# Substitutions in a minibinder against a bacterial sulfurtransferase

The target was a sulfurtransferase from a Piscirickettsiaceae bacterium.

Target sequence: MDISEIELDEYGFMKNHLQWSKAIGQALAKKDEIELTQAHWDIILFMQAYYDQYNHQPNARLFGQAIKKSLGAEKGSSIYLYKLFPDGPLKLANKYAGLPIPPSCI

Starting binder sequence: QSEKEEAREVLREVIRRRMRAIREHKRRNGKLSKELEEILEEFKEMEKQAEVDVDSFDFEELSKLINRHWRALQ

This is the structural model for those sequences.
Amino acid sequence: MDISEIELDEYGFMKNHLQWSKAIGQALAKKDEIELTQAHWDIILFMQAYYDQYNHQPNARLFGQAIKKSLGAEKGSSIYLYKLFPDGPLKLANKYAGLPIPPSCI
Amino acid sequence: QSEKEEAREVLREVIRRRMRAIREHKRRNGKLSKELEEILEEFKEMEKQAEVDVDSFDFEELSKLINRHWRALQ
């Protein structure tokens, strides 16, 4: 997937969420040398649903808590999330979801 | 026990991934800024803390340091 046509902000996050697709999410992760598995997608799609509902992102602590409520305690644990997203679960889940960089990550 | 050792292994790799990125930056640029030197030392301290007492590990501080490192590279 060639993402050269996708508008990215200075942080490498998508400017226009309407351009998003799973293929774009996979291409963004590939540039970070992360291969997205179903476990990753569960978290990424959770973040999209969260943003669709609340129109903002949680901080990192609330992110894990919200995942625990929706997907179960294991998937919301910090160890589980850092195993999937070593460079920062909240930041990367939003990046690969095509969402703005969360303010708490700046 | 094996669950605690798995947690240490995850934290070890997360933290060492950050330190490798800093060392790669130094290799490309010949030096580190004072900010990146301080960040590297804080990651070293966190790695020690994870090895000594993983149950008390502060993930909020890890998140803040990762974000600080990322900002220093922007």

All structures and binding outcomes here were computed, with no experimental measurement behind them.

## Helices 1 and 3 around target Y82 and D87

The first design carried R18V, F59L and L62F, and predicted affinity fell sharply from the start. On binder helix 1, R18 had formed a salt bridge with target D87. On helix 3, F59 had covered target S78, I79 and Y82, and L62 had leaned on Y82. The variant could not be placed reliably, so removing the charge and reshaping the hydrophobic patch were both possible causes.

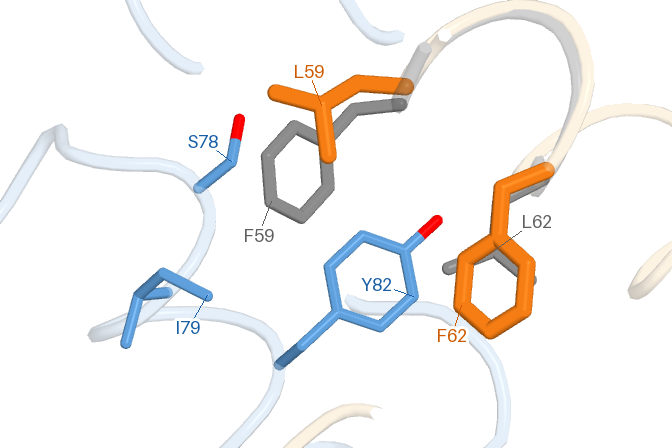
F59L and L62F overlaid on the earlier pose, with old side chains gray, new ones orange and target S78, I79 and Y82 blue. The close-ups each come from a single predicted structure, whose polar contacts are dashed; the text goes by what most predictions agree on, which may be fewer bonds.

R17V, F59L and L62I, also made on the starting sequence, were predicted to weaken binding greatly. Binder R17 had rested against target P86 and paired its charge with D87, a dual role valine cannot fill. The helix 3 substitutions removed an aromatic ring and shifted a side-chain branch beside target Y82. No dependable complex emerged to show which mattered more.

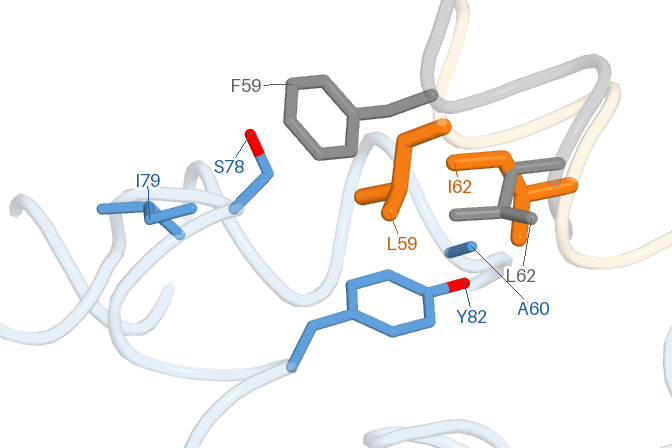
F59L and L62I beside target A60, S78, I79 and Y82.

With V10L and R17K, predicted affinity decreased steeply. Binder L10 still met target I79, Y82 and K83, and K17 kept the salt bridge to D87 but lost arginine's packing against P86 and D87. Binder L11 also came away from target I79, and V14 from Y82. The larger leucine may have propped helix 1 off the surface, although the lysine could equally have contributed.

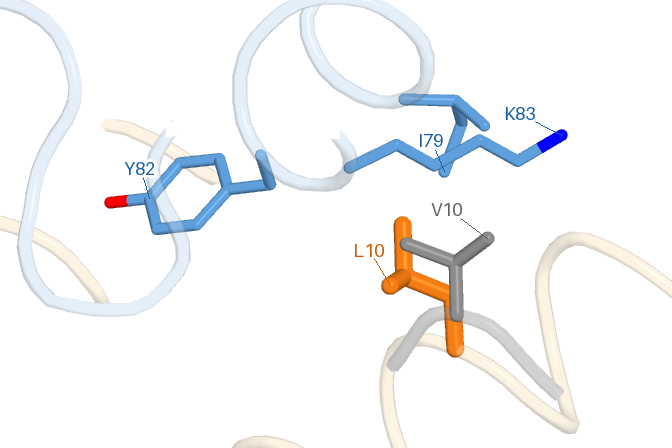
V10L with target I79, Y82 and K83.

## The end of helix 3 and the face of helix 1

Predicted affinity rose with N67D and W70F. Binder F70 lay against target Y11, K91 and I101, as tryptophan had, and D67 retained the contact with C105, while binder R71 lost its hydrogen bond to the backbone of target I106. These contacts did not explain the gain, though a smaller ring or an acid near target K91 might have suited the site. Both substitutions were carried forward as the working design.

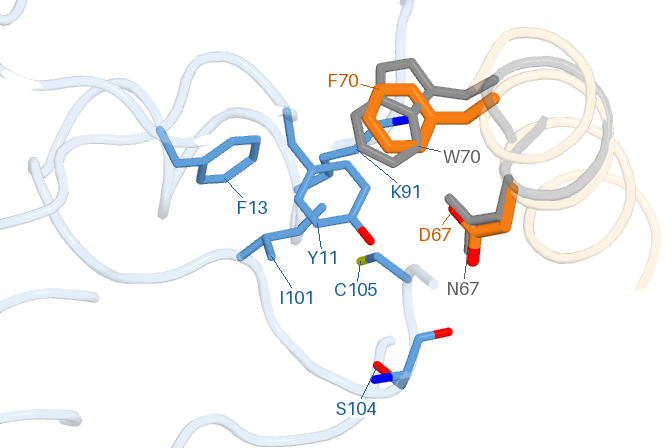
W70F and N67D among target Y11, K91, I101 and C105.

A7G and V14A had a strongly negative predicted effect relative to the new working design. Binder A7 had touched target I79, and V14 had spanned Y82 and P86. Both substitutions stripped nonpolar surface from helix 1, and glycine also tends to destabilize helices. Either could have mattered, but the variant's position on the target was too uncertain to tell.

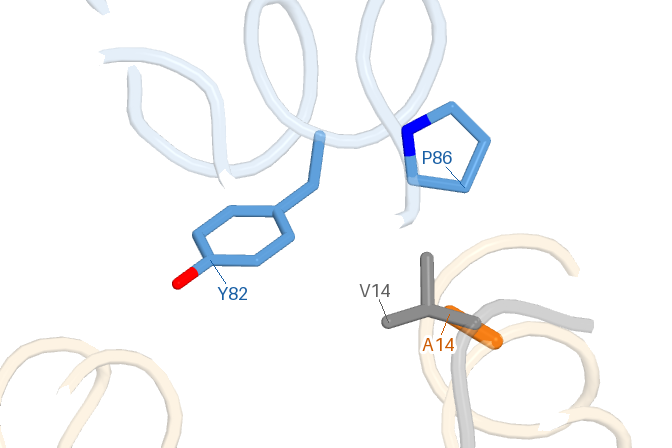
V14A next to target Y82 and P86.

M19L, E24R and D67N left predicted affinity essentially unchanged. Binder positions 19 and 24, on helix 1, made no lasting contact with the target before or after. The restored N67 stayed on target C105 and hydrogen-bonded to the S104 backbone, and binder R71 regained its bond to the I106 backbone. Added hydrogen bonds thus brought no net benefit, and the substitutions were not kept. The result hinted that W70F had supplied the earlier gain, without isolating it.

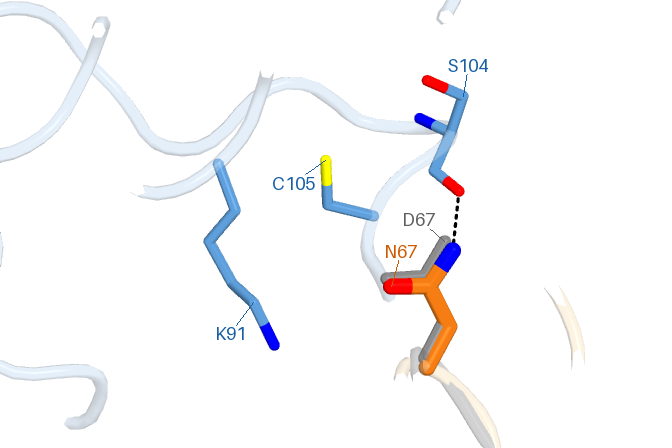
D67N near target K91, S104 and C105.

The design with L11E, R17E and R18M was far inferior by the score and had no trustworthy docked structure. In the working design, L11 contacted target I79, both arginines paired with D87, and R17 also hydrogen-bonded to the backbone of target D32. The variant would have set one carboxylate against a hydrocarbon and another beside an acid, a plausible source of desolvation cost and repulsion.

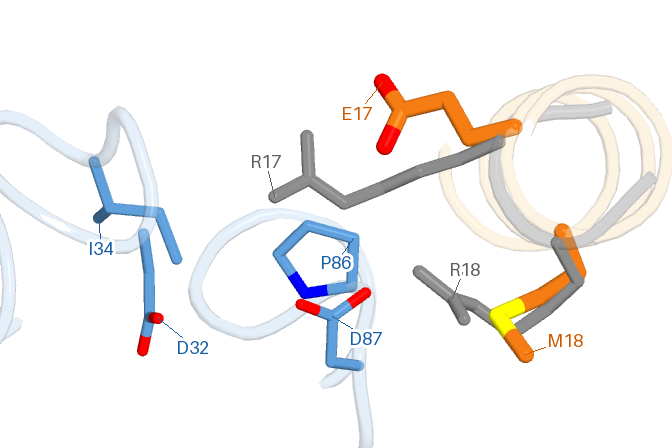
R17E and R18M superimposed on the earlier pose, with target D32, I34, P86 and D87.

## Helix 3 and its neighbours, from target R61 to Y11

F59K, I66V and F70Q caused a large drop in predicted affinity. These positions ran along helix 3, with F59 on target S78, I79 and Y82, I66 on Y82, and F70 on Y11, K91 and I101. Making both rings polar side chains and shortening the residue between them probably removed too much hydrophobic surface. The model did not settle on a binding arrangement.

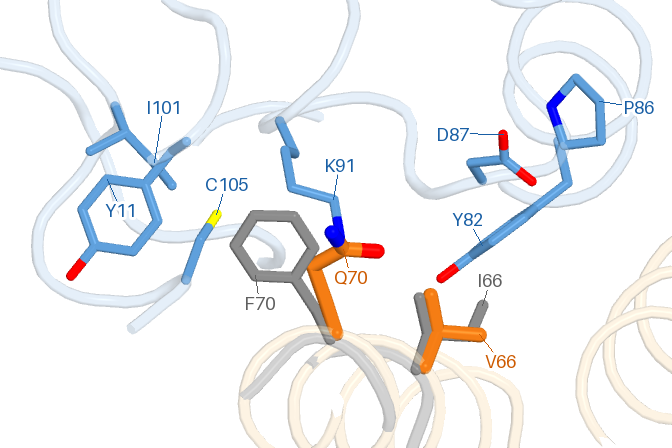
F70Q and I66V laid over the earlier pose, near target Y11, Y82, K91 and I101.

For R17N, D67N and F70L, the predicted effect was strongly negative. Binder N17 no longer held target D32, P86 or D87, and L70 kept K91 but lost Y11 and I101. Binder Q74 also left Y11, while I66 shifted from target Y82 to D87. New hydrogen bonds, from N67 to target K91 and from R71 to the I106 backbone, apparently could not offset the losses on both helices.

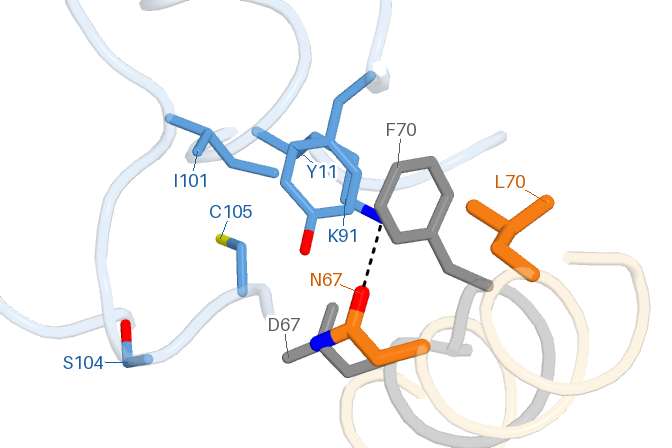
D67N and F70L with target Y11, K91, I101, S104 and C105.

Predicted affinity fell a long way with A7W, R18T and E60Y. Tryptophan added considerable bulk where binder A7 had sat against target I79. The other substitutions removed the charges that had linked binder R18 to target D87 and binder E60 to target R61. Crowding and lost salt bridges were reasonable suspects, but there was no reliable structure in which to check them.

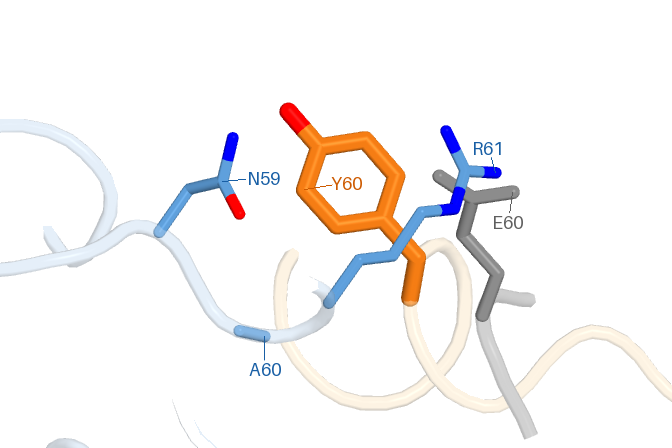
E60Y alongside target N59, A60 and R61.

L11M, I66F and F70Y were together predicted to weaken binding substantially. Binder M11 still touched target I79, and F66 still touched Y82. Y70, however, retained only target Y11, losing K91 and I101, and binder R17 lost its bond to D32 and its packing against D87. The tyrosine hydroxyl may have fitted poorly, or the larger residue at 66 may have displaced the helices.

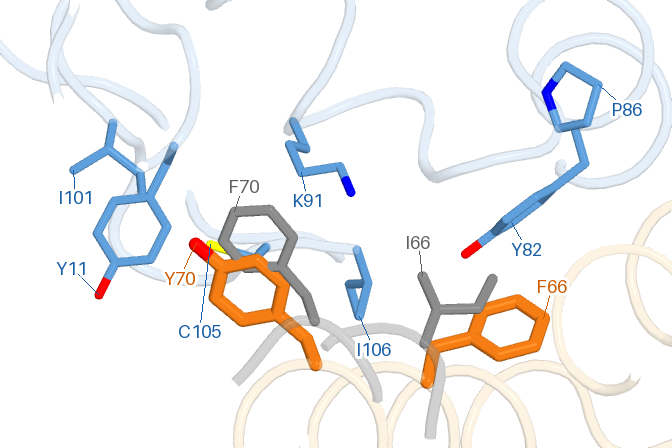
F70Y and I66F amid target Y11, Y82, P86, K91 and I101.

D67Y with R71H gave a design much inferior by the score. Binder Y67 lay against target K91 as well as C105, but H71 did not maintain arginine's contact with I106, and binder R17 lost its hydrogen bond to target D32. The shorter reach at 71 or the bulky ring at 67 could have outweighed the added packing.

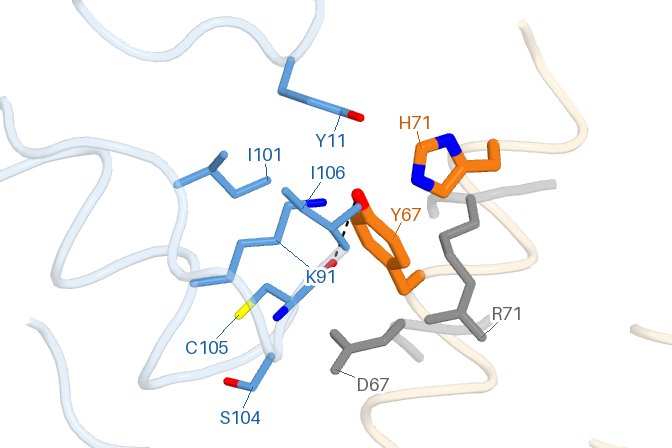
D67Y and R71H facing target K91, S104, C105 and I106.

## The charged rim and the hydrophobic centre

Predicted affinity decreased markedly with R18F, E60K and Q74I, and the binder's placement became uncertain. Phenylalanine could not replace the salt bridge from binder R18 to target D87, and lysine put a positive charge where E60 had paired with target R61. The terminal Q74 had rested on target Y11. Poorer charge matching was a likely contributor.

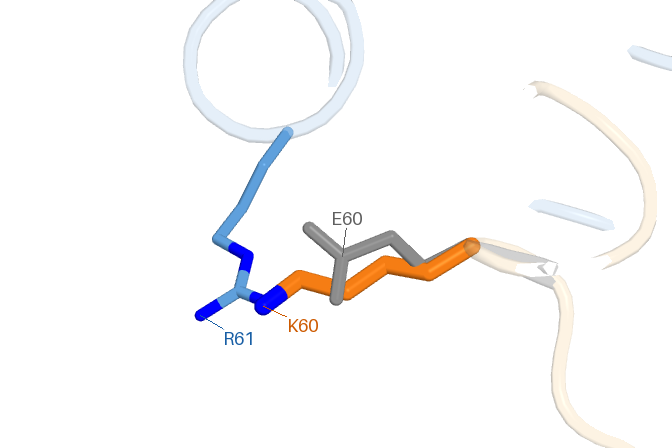
E60K mapped onto the earlier pose beside target R61.

V14A and E60D lowered predicted affinity plainly, though less severely. Binder A14 kept target P86 but lost Y82, and D60 only grazed R61, where glutamate had formed a salt bridge. Binder R17 also stopped packing against target D87. Each substitution preserved the chemical class while shortening the side chain, suggesting that reach mattered at one or both sites.

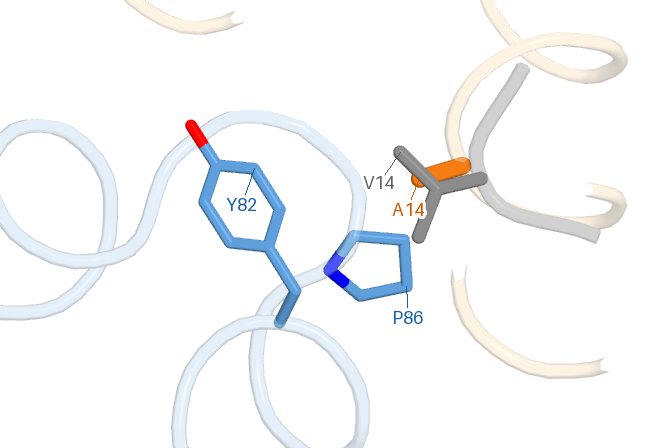
V14A shown with target Y82 and P86.

The combination of L11E, L62Y and S63T had a large negative predicted effect. Binder L11 and L62 had supplied nonpolar contacts to target I79 and Y82, respectively, whereas S63 had merely brushed A60 and Y82. A charge at 11 or a bulky polar ring at 62 seemed likelier culprits than the threonine, but no credible complex was available to distinguish them.

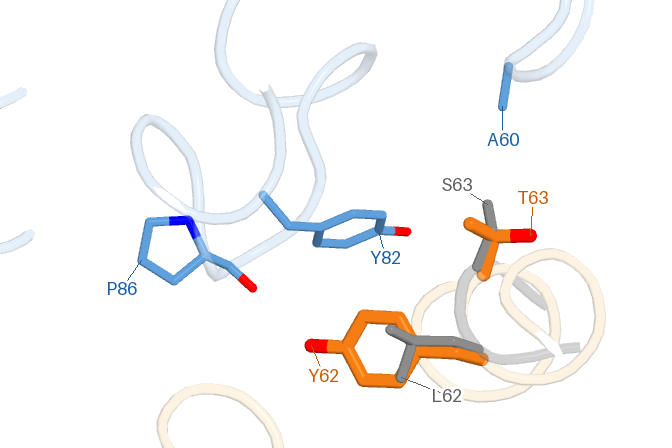
S63T and L62Y overlaid on the earlier pose, with target A60, Y82 and P86.

## The surface from target I79 to K91

Q1S, R18Q and F70M increased predicted affinity. Binder position 1 had no persistent target contact in either form. Q18 replaced the salt bridge to target D87 with a hydrogen bond, and M70 preserved the contacts with Y11, K91 and I101. Binder D67 gained a salt bridge to K91, and I66 moved from target Y82 to D87. Flexible methionine may have let helix 3 settle differently, although no substitution was tested alone. All three entered the working design.

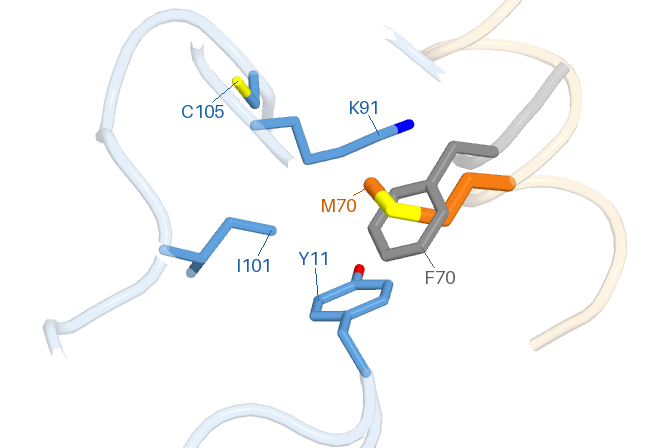
F70M among target Y11, K91, I101 and C105.

Against this working design, A7R and L62G were predicted to weaken binding severely. Arginine put a long, charged side chain where binder A7 had met target I79. Glycine removed the side chain that had leaned on target Y82 and may also have loosened helix 3. The variant's contacts could not be assigned with confidence.

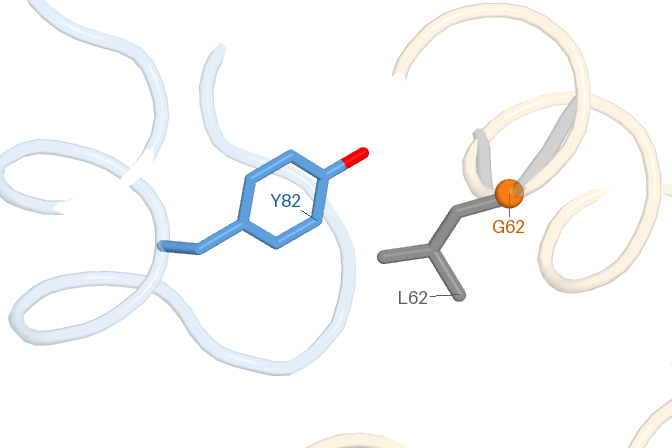
L62G superimposed on the earlier pose next to target Y82.

With R17M and R71A, predicted affinity fell heavily, and no well-defined complex resulted. Methionine resembles the nonpolar stem of binder R17 but cannot reproduce its salt bridge to target D87 or its hydrogen bond to the D32 backbone. Alanine was probably too short to reach target I106 as R71 had. The working design was retained.

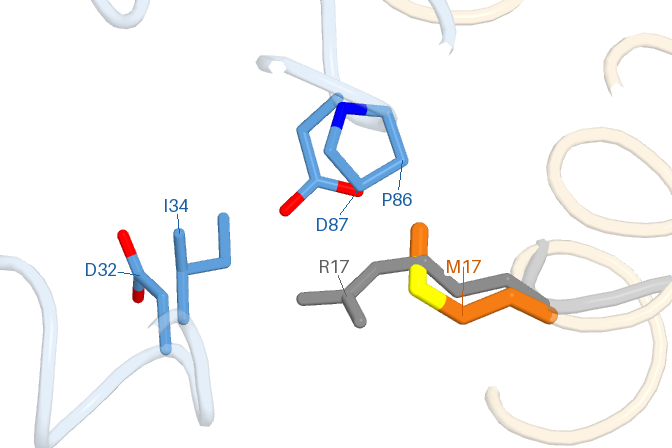
R17M placed on the earlier pose, with target D32, I34, P86 and D87.

## The whole interface

The best design overall carried Q1S, R18Q, N67D and W70M. It was superior to the start by the score, and its interface was predicted with confidence.

Final binder sequence: SSEKEEAREVLREVIRRQMRAIREHKRRNGKLSKELEEILEEFKEMEKQAEVDVDSFDFEELSKLIDRHMRALQ

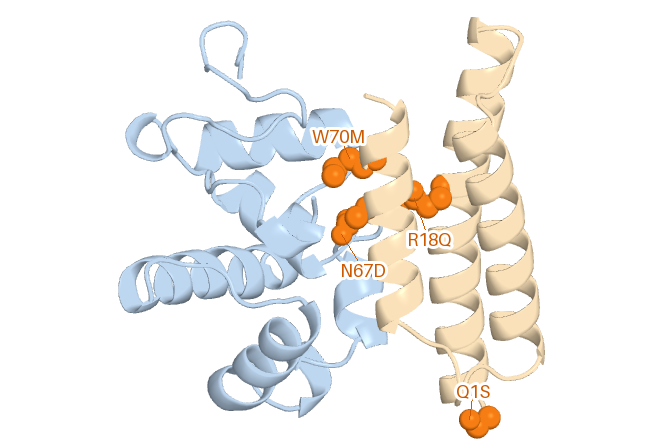
The final complex, with the target pale blue, the binder pale orange and side chains that differ from the start as orange spheres.

Because substitutions always came in groups, the preferences at individual positions remained inferences. Around target I79 and Y82, the predictions favored a closely fitted hydrophobic face: a small alanine at binder position 7, aliphatic V10, L11, V14 and L62, and aromatic F59. Designs that enlarged, trimmed or charged this face all fared worse.

At the rim, they favored arginine at binder position 17, reaching target D32, P86 and D87, and glutamate at 60, long enough to pair with target R61. Position 18 accommodated arginine or glutamine, both able to donate a hydrogen bond to D87. Binder E6 paired with target K83 but was never varied.

Toward the end of helix 3, they favored a hydrophobic residue at 70 that met target Y11, K91 and I101 together, with methionine in the best design. Around it went I66, aspartate or asparagine at 67, R71 against target I106 and Q74 against Y11. The predictions argued against placing like charges opposite target D87 or R61, putting glycine in the contact helices, and giving up well-fitted side chains for extra hydrogen bonds.